Scientist: The target is an SGNH hydrolase-type esterase domain-containing protein: MAADVPSQPEDPEGHGSWLSQHTRFVCQAKEREPDVLLIGDSVLSNFQHSYSYKQYIEPLHCLNFSIQNDQTQNVLWRILNGELDEIKVKVIVLAVGTHNKHSANEICAGIKKIIQVIKEKQPTAYIIVMVSQNYTTFNMYFL

The starting minibinder is: MDEEEELEEKIKKAIKKLKKFIKKKVDDVDDDDILNNLVKIVEALIKIILEFGKFIKMVIIDPGGNPFPIDVDDDDDDDN

Structure prediction before any mutation:
């Protein structure tokens, strides 16, 4: 599945846990008025356990839409399918690409599409894109 | 000991550059909440990145789509 074409991940065991998490995030977006949204893969899930996150991010009105092992095309699908539709946030933190099975250029194309969708749906937000060592050939000018 | 102090100086330097960038971009907008939120978030993310040891950089994209890279190891020193 291409890194810049929206798709759900494969569900070989049929548990539906990925779609359930996404559905919960869509509901949270409708119920809450966050100032900060974090969206991405398990890197952001792990951040929730750090001292710095608890001290400096949790006191902000934030939501964390992280799903373990998500790739760029999966995040792209989620933001096109409701996760950004019912909220208006000041800051979006994007961290994705570490779990992609793609080349650095393909990951870059996926992230560019995610940023484009965010700008369309949240035109007043600042976007913080985190760059991982796992795809360090990422050119910061790709935007 | 000196390592922890050096790290805090790198963080302060990166935050100083961010504040200059934000002030240039948002002079026309009521910005105290945005500036405060961005500074707090970026500082926390830098600390988290260093706790995990996996990340290199982050890029802030303003509403107009203009990128501003942040690199804690940036020794680009324009004092002189």
């Amino acid at each position: 599945m291409a890194a810049d074409v929206p798709s759900q991940p494969e569900d070989p065991e049929g548990h539906g846990s990925w779609l359930s998490q996404h559905t919960r995030f869509v509901c949270q977006a409708k119920e809450r008025e966050p100032d900060v949204l974090l969206i991405g893969d398990s890197v952001l899930s792990n951040f929730q356990h750090s001292y710095s996150y608890k001290q400096y991010i949790e006191p902000l009105h934030c939501l964390n839409f992280s799903i373990q092992n998500d790739q760029t095309q999966n995040v792209l699908w989620r933001i096109l399918n409701g996760e950004l539709d019912e909220i208006k946030v000041k800051v979006i933190v994007l961290a994705v690409g570490t779990h992609n099975k793609h080349s650095a250029n393909e990951i870059c194309a996926g992230i560019k599409k995610i940023i484009q969708v965010i700008k369309e749906k949240q035109p007043t937000a600042y976007i913080i894109v985190m760059v991982s060592q796992n795809y360090t050939t990422f050119n910061m000018y790709f935007l | 000991m000196d390592e922890e102090e050096e790290l805090e100086e790198k963080i302060k330097k990166a935050i100083k550059k961010l504040k200059k960038f934000i002030k240039k971009k948002v002079d026309d907008v009521d910005d105290d909440d945005i500036l405060n939120n961005l500074v707090k978030i970026v500082e926390a993310l830098i600390k988290i990145i260093l706790e995990f040891g996996k990340f290199i950089k982050m890029v802030i994209i303003d509403p107009g789509g203009n990128p501003f890279p942040i690199d804690v190891d940036d020794d680009d020193d324009d004092d002189n």

Colleague: All structures and binding changes here are computational predictions, not measurements.

Scientist: How does changing the binder's isoleucine 56 to methionine, in its first strand, affect modelled binding?

Colleague: Predicted binding improves, making this the current lead. Isoleucine only grazes the target's Val131 and Gln133, whereas methionine settles against Val43, Met130 and Val131. Its longer, flexible side chain probably reaches a hydrophobic patch that isoleucine cannot.

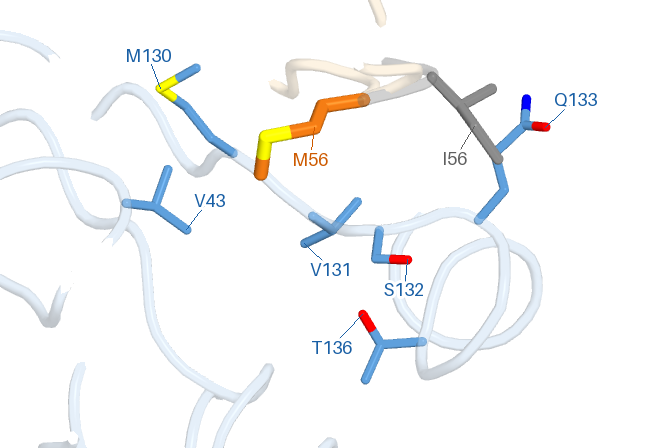
Isoleucine 56 to methionine, with the old side chain gray, the new one orange, and target residues including Val43, Met130 and Val131 blue. Each close-up shows one of several predicted models, with close polar atoms joined by dashes; a bond that most other predictions lack is treated as absent in the text.

Scientist: Would glutamate 43 to threonine with alanine 44 to glycine, in the second helix, be predicted to weaken binding?

Colleague: No, better binding is expected, and both edits join the current lead. Glutamate has no stable partner, while threonine rests on the target's Tyr56. Glycine loosens alanine's contacts with target Tyr56 and Ile57. The smaller pair may seat the helix better, but neither edit can be credited alone.

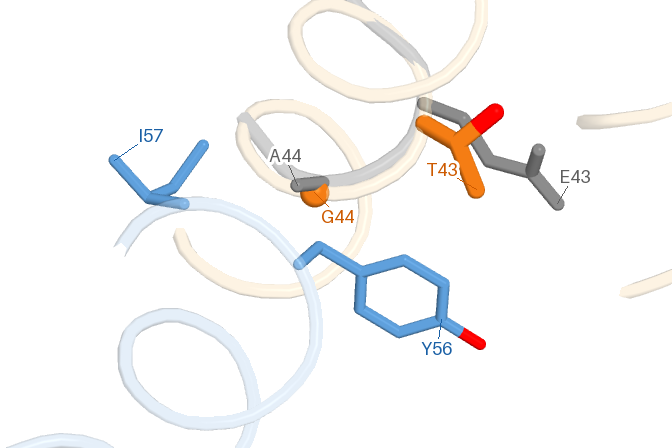
Glutamate 43 to threonine and alanine 44 to glycine, beside target Tyr56 and Ile57.

Scientist: Does isoleucine 48 to phenylalanine, in that helix, match, exceed or fall short of the current lead?

Colleague: It roughly matches it in predicted binding and is not kept. The ring retains target Phe47 but trades Ser52 and Tyr53 for Asn46 and Ser50. Binder Leu38 and Ile41 gain packing, while Leu45 loses some and Glu51 loses a hydrogen bond, so the changes seem to cancel.

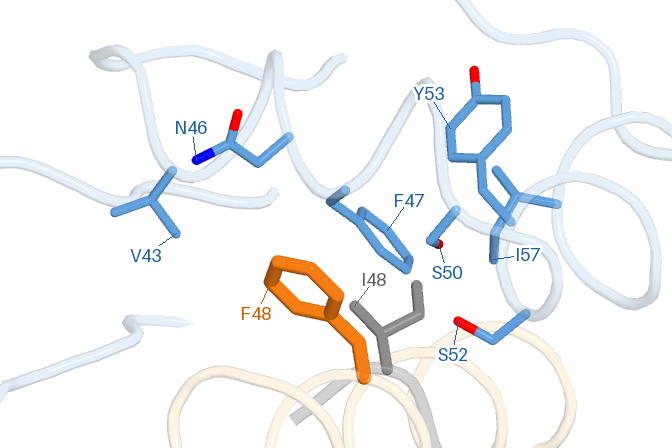
Isoleucine 48 to phenylalanine, among target Asn46, Phe47, Ser50 and Tyr53.

Scientist: Does aspartate 62 to asparagine in the first strand, with glycine 65 to alanine in the second, raise computed binding?

Colleague: It lowers predicted binding sharply, so both are dropped. Position 62 leaves the target's Tyr126, position 65 brushes target Lys112 instead of Lys119, and the binder shifts. The strands may need aspartate's charge or glycine's backbone freedom; this trial cannot separate them.

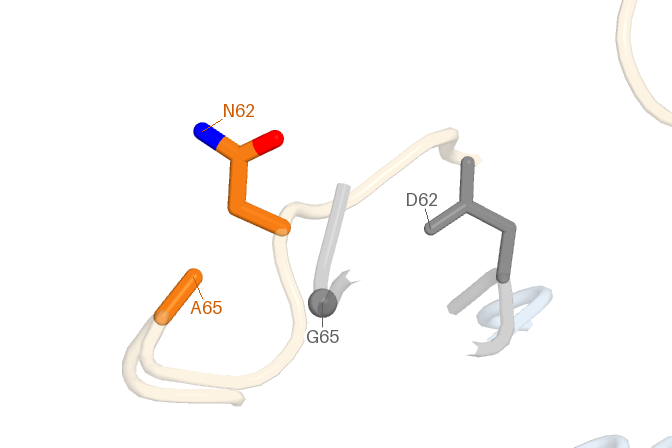
Aspartate 62 to asparagine and glycine 65 to alanine, with the old binder laid onto the new pose.

Scientist: Should we expect improvement from isoleucine 34 to proline and phenylalanine 52 to valine, at opposite ends of the second helix?

Colleague: No, expect a decline, so the current lead stays. Proline still meets the target's Lys90 and Tyr126, but binder Asp33 loses its salt bridge to that lysine. Phenylalanine covers target Asn46, Phe47 and Ser50, while valine only skims the last two. Lost aromatic packing or proline's constrained backbone could be responsible.

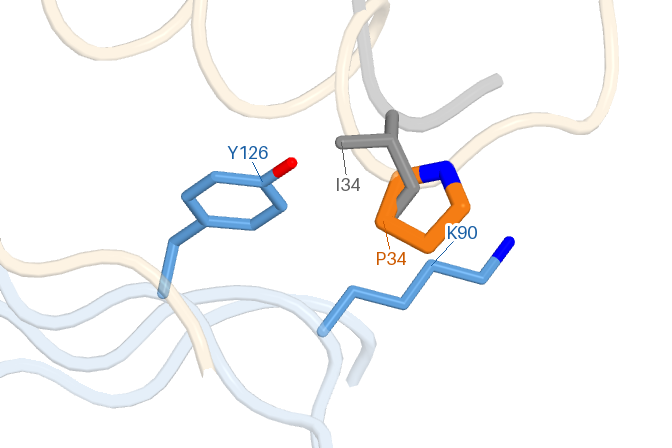
Isoleucine 34 to proline, beside target Lys90 and Tyr126.

Scientist: Can you tell me whether lysine 47 to phenylalanine with phenylalanine 52 to histidine, in the same helix, improves modelled affinity?

Colleague: Predicted affinity drops, and neither is kept. Position 47 still lies against the target's Tyr56 but loses its hydrogen bond to it. The more polar histidine holds none of Phe52's contacts. Either loss could matter.

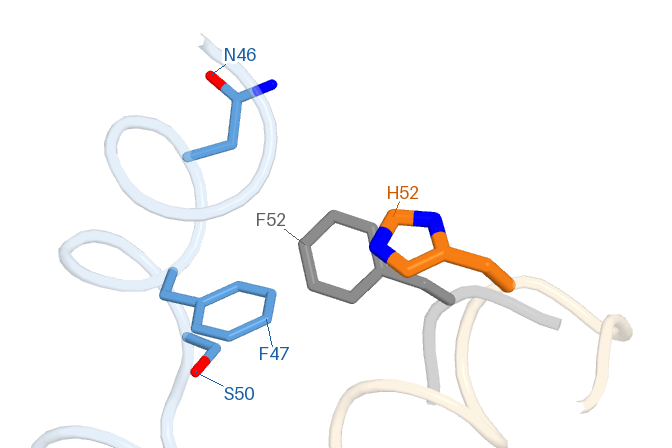
Phenylalanine 52 to histidine, with target Asn46, Phe47 and Ser50.

Scientist: What is the effect of leucine 38 to isoleucine, also in the second helix?

Colleague: Computed binding is essentially unaltered, and the current lead stands. Isoleucine keeps the target's Tyr126 but gives up Val91, while binder Phe21 replaces Ile22 against that tyrosine. The site appears to tolerate either hydrophobic shape.

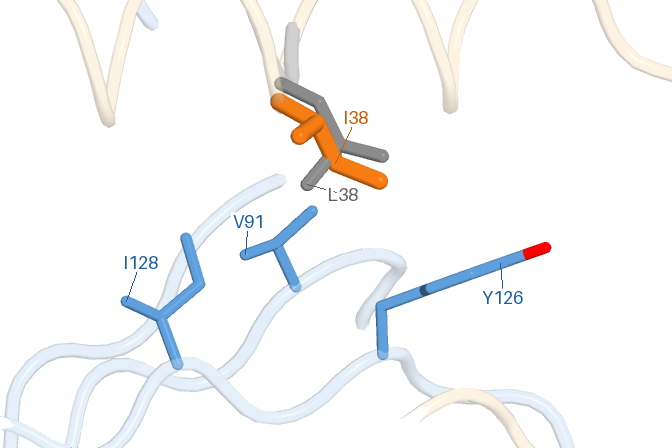
Leucine 38 to isoleucine, near target Val91, Tyr126 and Ile128.

Scientist: Is weaker binding expected from isoleucine 61 to methionine, in the first strand?

Colleague: Yes, much weaker binding is predicted, so isoleucine stays. Both residues touch the target's Ile115 and share a backbone hydrogen bond with its Ile127. The contacts do not explain the drop.

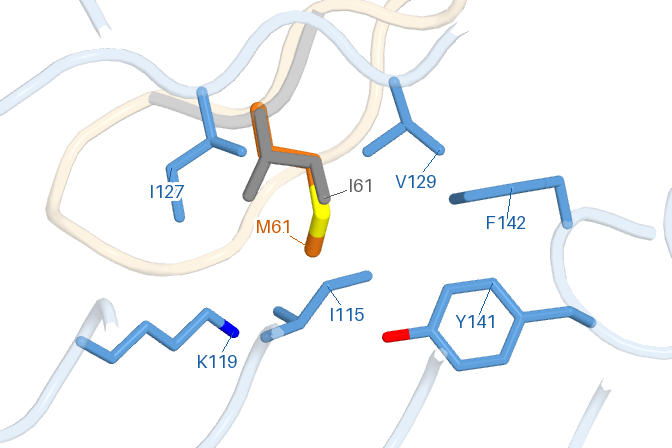
Isoleucine 61 to methionine, among target Ile115, Ile127, Val129 and Phe142.

Scientist: How does glycine 44 to tyrosine in the second helix, with valine 59 to tyrosine in the first strand, compare with the current lead?

Colleague: It falls far short in modelled binding and is discarded. Tyr44 presses on the target's Tyr56 and Ile57, which glycine only grazes. Tyr59 keeps the backbone bond to target Val129 and adds contact with Val131. However, binder Ile22, Asp33 and Thr43 lose contacts, suggesting that the added bulk disturbs the fit elsewhere.

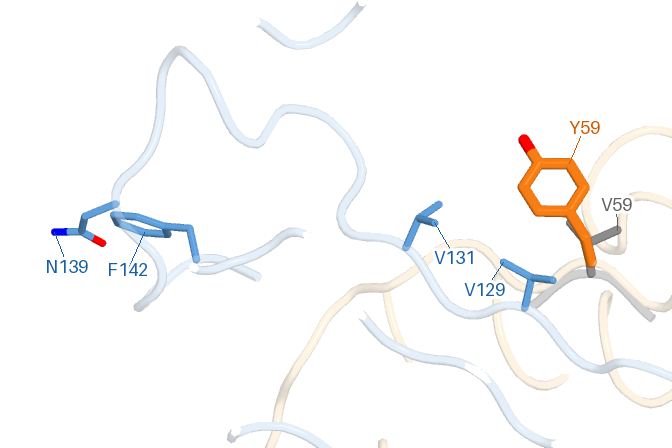
Valine 59 to tyrosine, beside target Val129 and Val131.

Scientist: Does isoleucine 41 to glutamate in the second helix, with aspartate 62 to methionine in the first strand, raise computed binding?

Colleague: No, predicted binding falls steeply, and both are dropped. No reliable bound arrangement emerges. In the current lead, Ile41 nestles among the target's Val36, Leu60, Val91 and Ile128, and Asp62 touches target Tyr126. Burying a charge among those hydrophobic residues is probably costly, though methionine may contribute too.

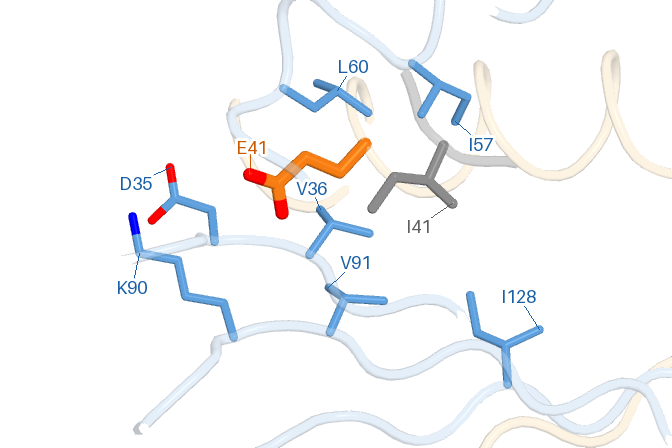
Isoleucine 41 to glutamate, with target Val36, Leu60, Val91 and Ile128.

Scientist: If we introduce isoleucine 22 to phenylalanine in the first helix and glutamate 51 to aspartate in the second, should we expect the binder to improve?

Colleague: No, a decline is expected, so neither carries forward. Position 22 still contacts the target's Tyr126, and position 51 still hydrogen bonds to its Ser52. With the partners unchanged, the cause is unclear.

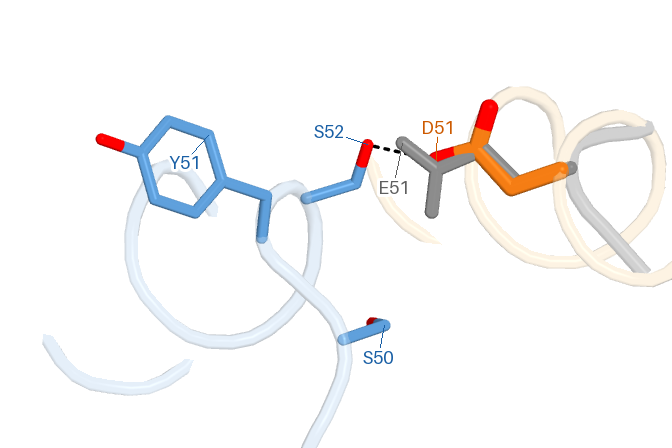
Glutamate 51 to aspartate, beside target Ser50, Tyr51 and Ser52.

Scientist: Does isoleucine 61 to glutamate, in the first strand, improve modelled affinity?

Colleague: No, predicted affinity drops greatly, and the edit is rejected. The binder can no longer be placed with confidence. Isoleucine lies against the target's Ile115 while pairing with its Ile127 backbone, and a charged group probably suits that nonpolar setting poorly.

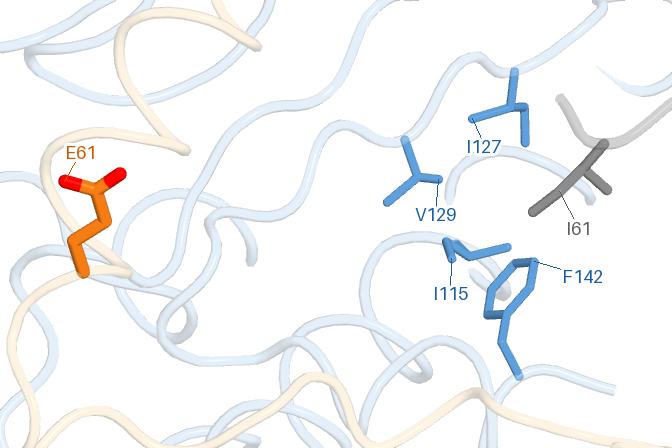
Isoleucine 61 to glutamate, laid onto the earlier design's pose near target Ile115, Ile127 and Val129.

Scientist: What is the effect of asparagine 37 to methionine in the second helix, with proline 63 to methionine in the loop after the first strand?

Colleague: Modelled binding suffers badly, so the current lead stays. Asparagine only brushes the target's Leu60 and Lys90, while Met37 engages both, plus Asp35, Val36 and Val91. Position 63 leaves target Thr124 and Tyr126 for Leu143, and the binder moves. Extra bulk or the loss of proline's rigidity may displace it.

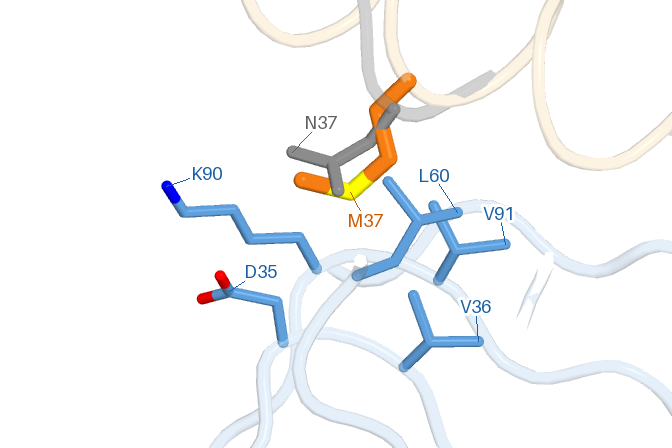
Asparagine 37 to methionine, among target Asp35, Val36, Leu60, Lys90 and Val91.

Scientist: Would the variant with isoleucine 60 to aspartate, in the first strand, be expected to bind less well?

Colleague: Yes, far weaker binding is predicted, and it is not kept. Isoleucine lightly touches the target's Tyr126, Ile127 and Ile128. With aspartate the binder repositions, forming backbone bonds to target Phe138 and Met140 instead. Even a lightly contacting hydrophobic residue may help hold the strand in place.

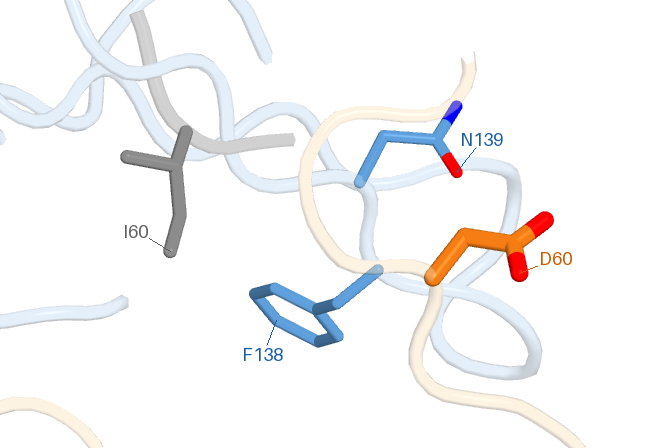
Isoleucine 60 to aspartate near target Phe138 and Asn139, with the old binder laid onto the new pose.

Scientist: Does aspartate 33 to glutamate with isoleucine 48 to phenylalanine, both in the second helix, retain, exceed or fall short of the current lead's computed binding?

Colleague: It is predicted to retain it, but is not adopted. Glutamate preserves the salt bridge to the target's Lys90 while approaching its like-charged Asp35. Phenylalanine makes the same exchange of contacts as it does alone, so the longer acid appears to matter little.

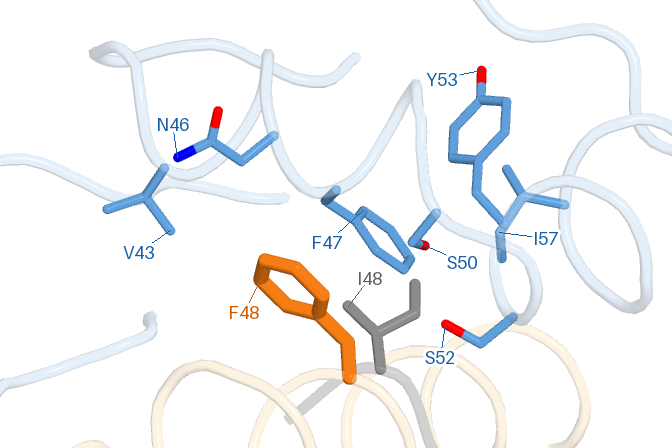
Isoleucine 48 to phenylalanine, near target Asn46, Phe47, Ser50 and Ser52.

Scientist: Does asparagine 37 to threonine with leucine 38 to isoleucine, in that helix, raise modelled binding?

Colleague: It does in the predictions, and this becomes the current lead. Threonine turns a glancing contact with the target's Lys90 into packing, while isoleucine again keeps target Tyr126 and loses Val91. Binder Ile41 and Ile48 now reach target Ile57. Since the isoleucine edit alone is neutral, the gain probably comes from threonine or from the combination.

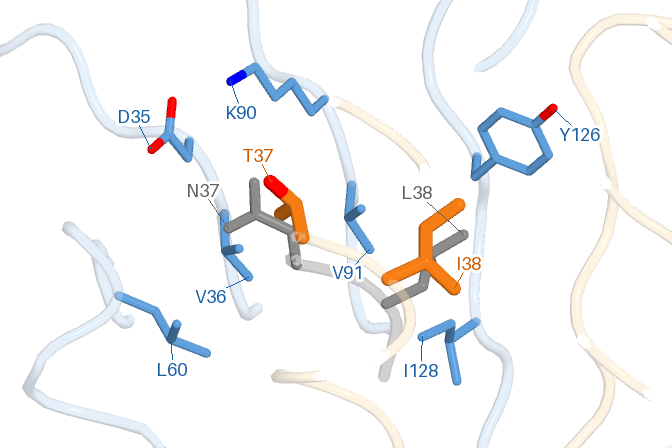
Asparagine 37 to threonine and leucine 38 to isoleucine, near target Lys90, Val91 and Tyr126.

Scientist: Should we expect improvement from leucine 45 to glycine in the second helix, with isoleucine 61 to tyrosine in the first strand?

Colleague: No, expect a decline, so neither is kept. Leucine fills space against the target's Val93, Ile128 and Met130, whereas glycine scarcely reaches Met130. Tyrosine preserves isoleucine's contacts, adds target Val129 and Leu143, and hydrogen bonds to the target's Met140 backbone. The gap at position 45 may outweigh those gains, though neither edit is tested alone.

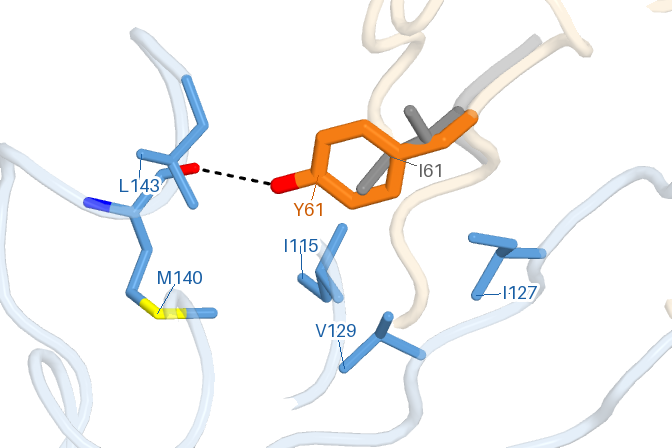
Isoleucine 61 to tyrosine, among target Ile115, Val129, Met140 and Leu143.

Scientist: Which design is best overall?

Colleague: The one carrying Thr37, Ile38, Thr43, Gly44 and Met56. Its interface is confidently modelled, and its predicted binding is far better than the starting design's: MDEEEELEEKIKKAIKKLKKFIKKKVDDVDDDDILNTIVKIVTGLIKIILEFGKFMKMVIIDPGGNPFPIDVDDDDDDDN

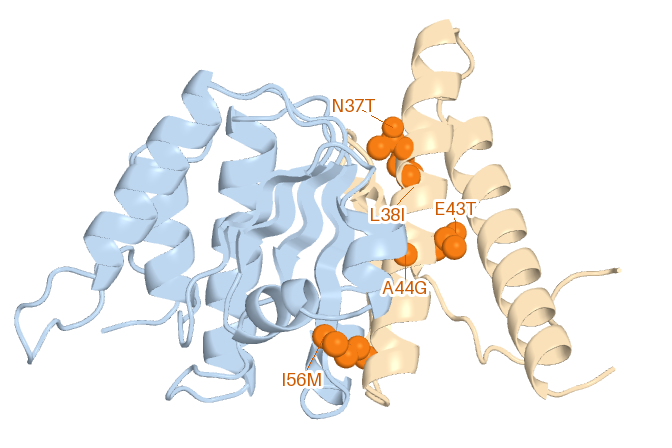
The final complex, with the target pale blue, the binder pale orange and side chains that differ from the start as orange spheres.

Scientist: What does this target want from a binder?

Colleague: The predictions favor a paired strand beside a helix with a hydrophobic face. Binder Lys57, Val59 and Ile61 form backbone bonds with target Val131, Val129 and Ile127. That strand does best with methionine at 56 and isoleucines at 60 and 61, followed by Asp62 and Pro63 against target Tyr126.

On the helix, the predictions favor aliphatic side chains at 38, 41 and 45, isoleucine or phenylalanine at 48, and phenylalanine at 52. Small residues suit 37, 43 and 44, although much of the helix evidence comes from paired edits. Binder Asp33, Lys47 and Glu51 supply polar links to target Lys90, Tyr56 and Ser52.

They disfavor acids at 60 and 61, and probably 41, as well as methionine at 61 and, less certainly, shrinking 45 or 52. Added bulk also calls for caution, since new local contacts can come with a poorer fit elsewhere.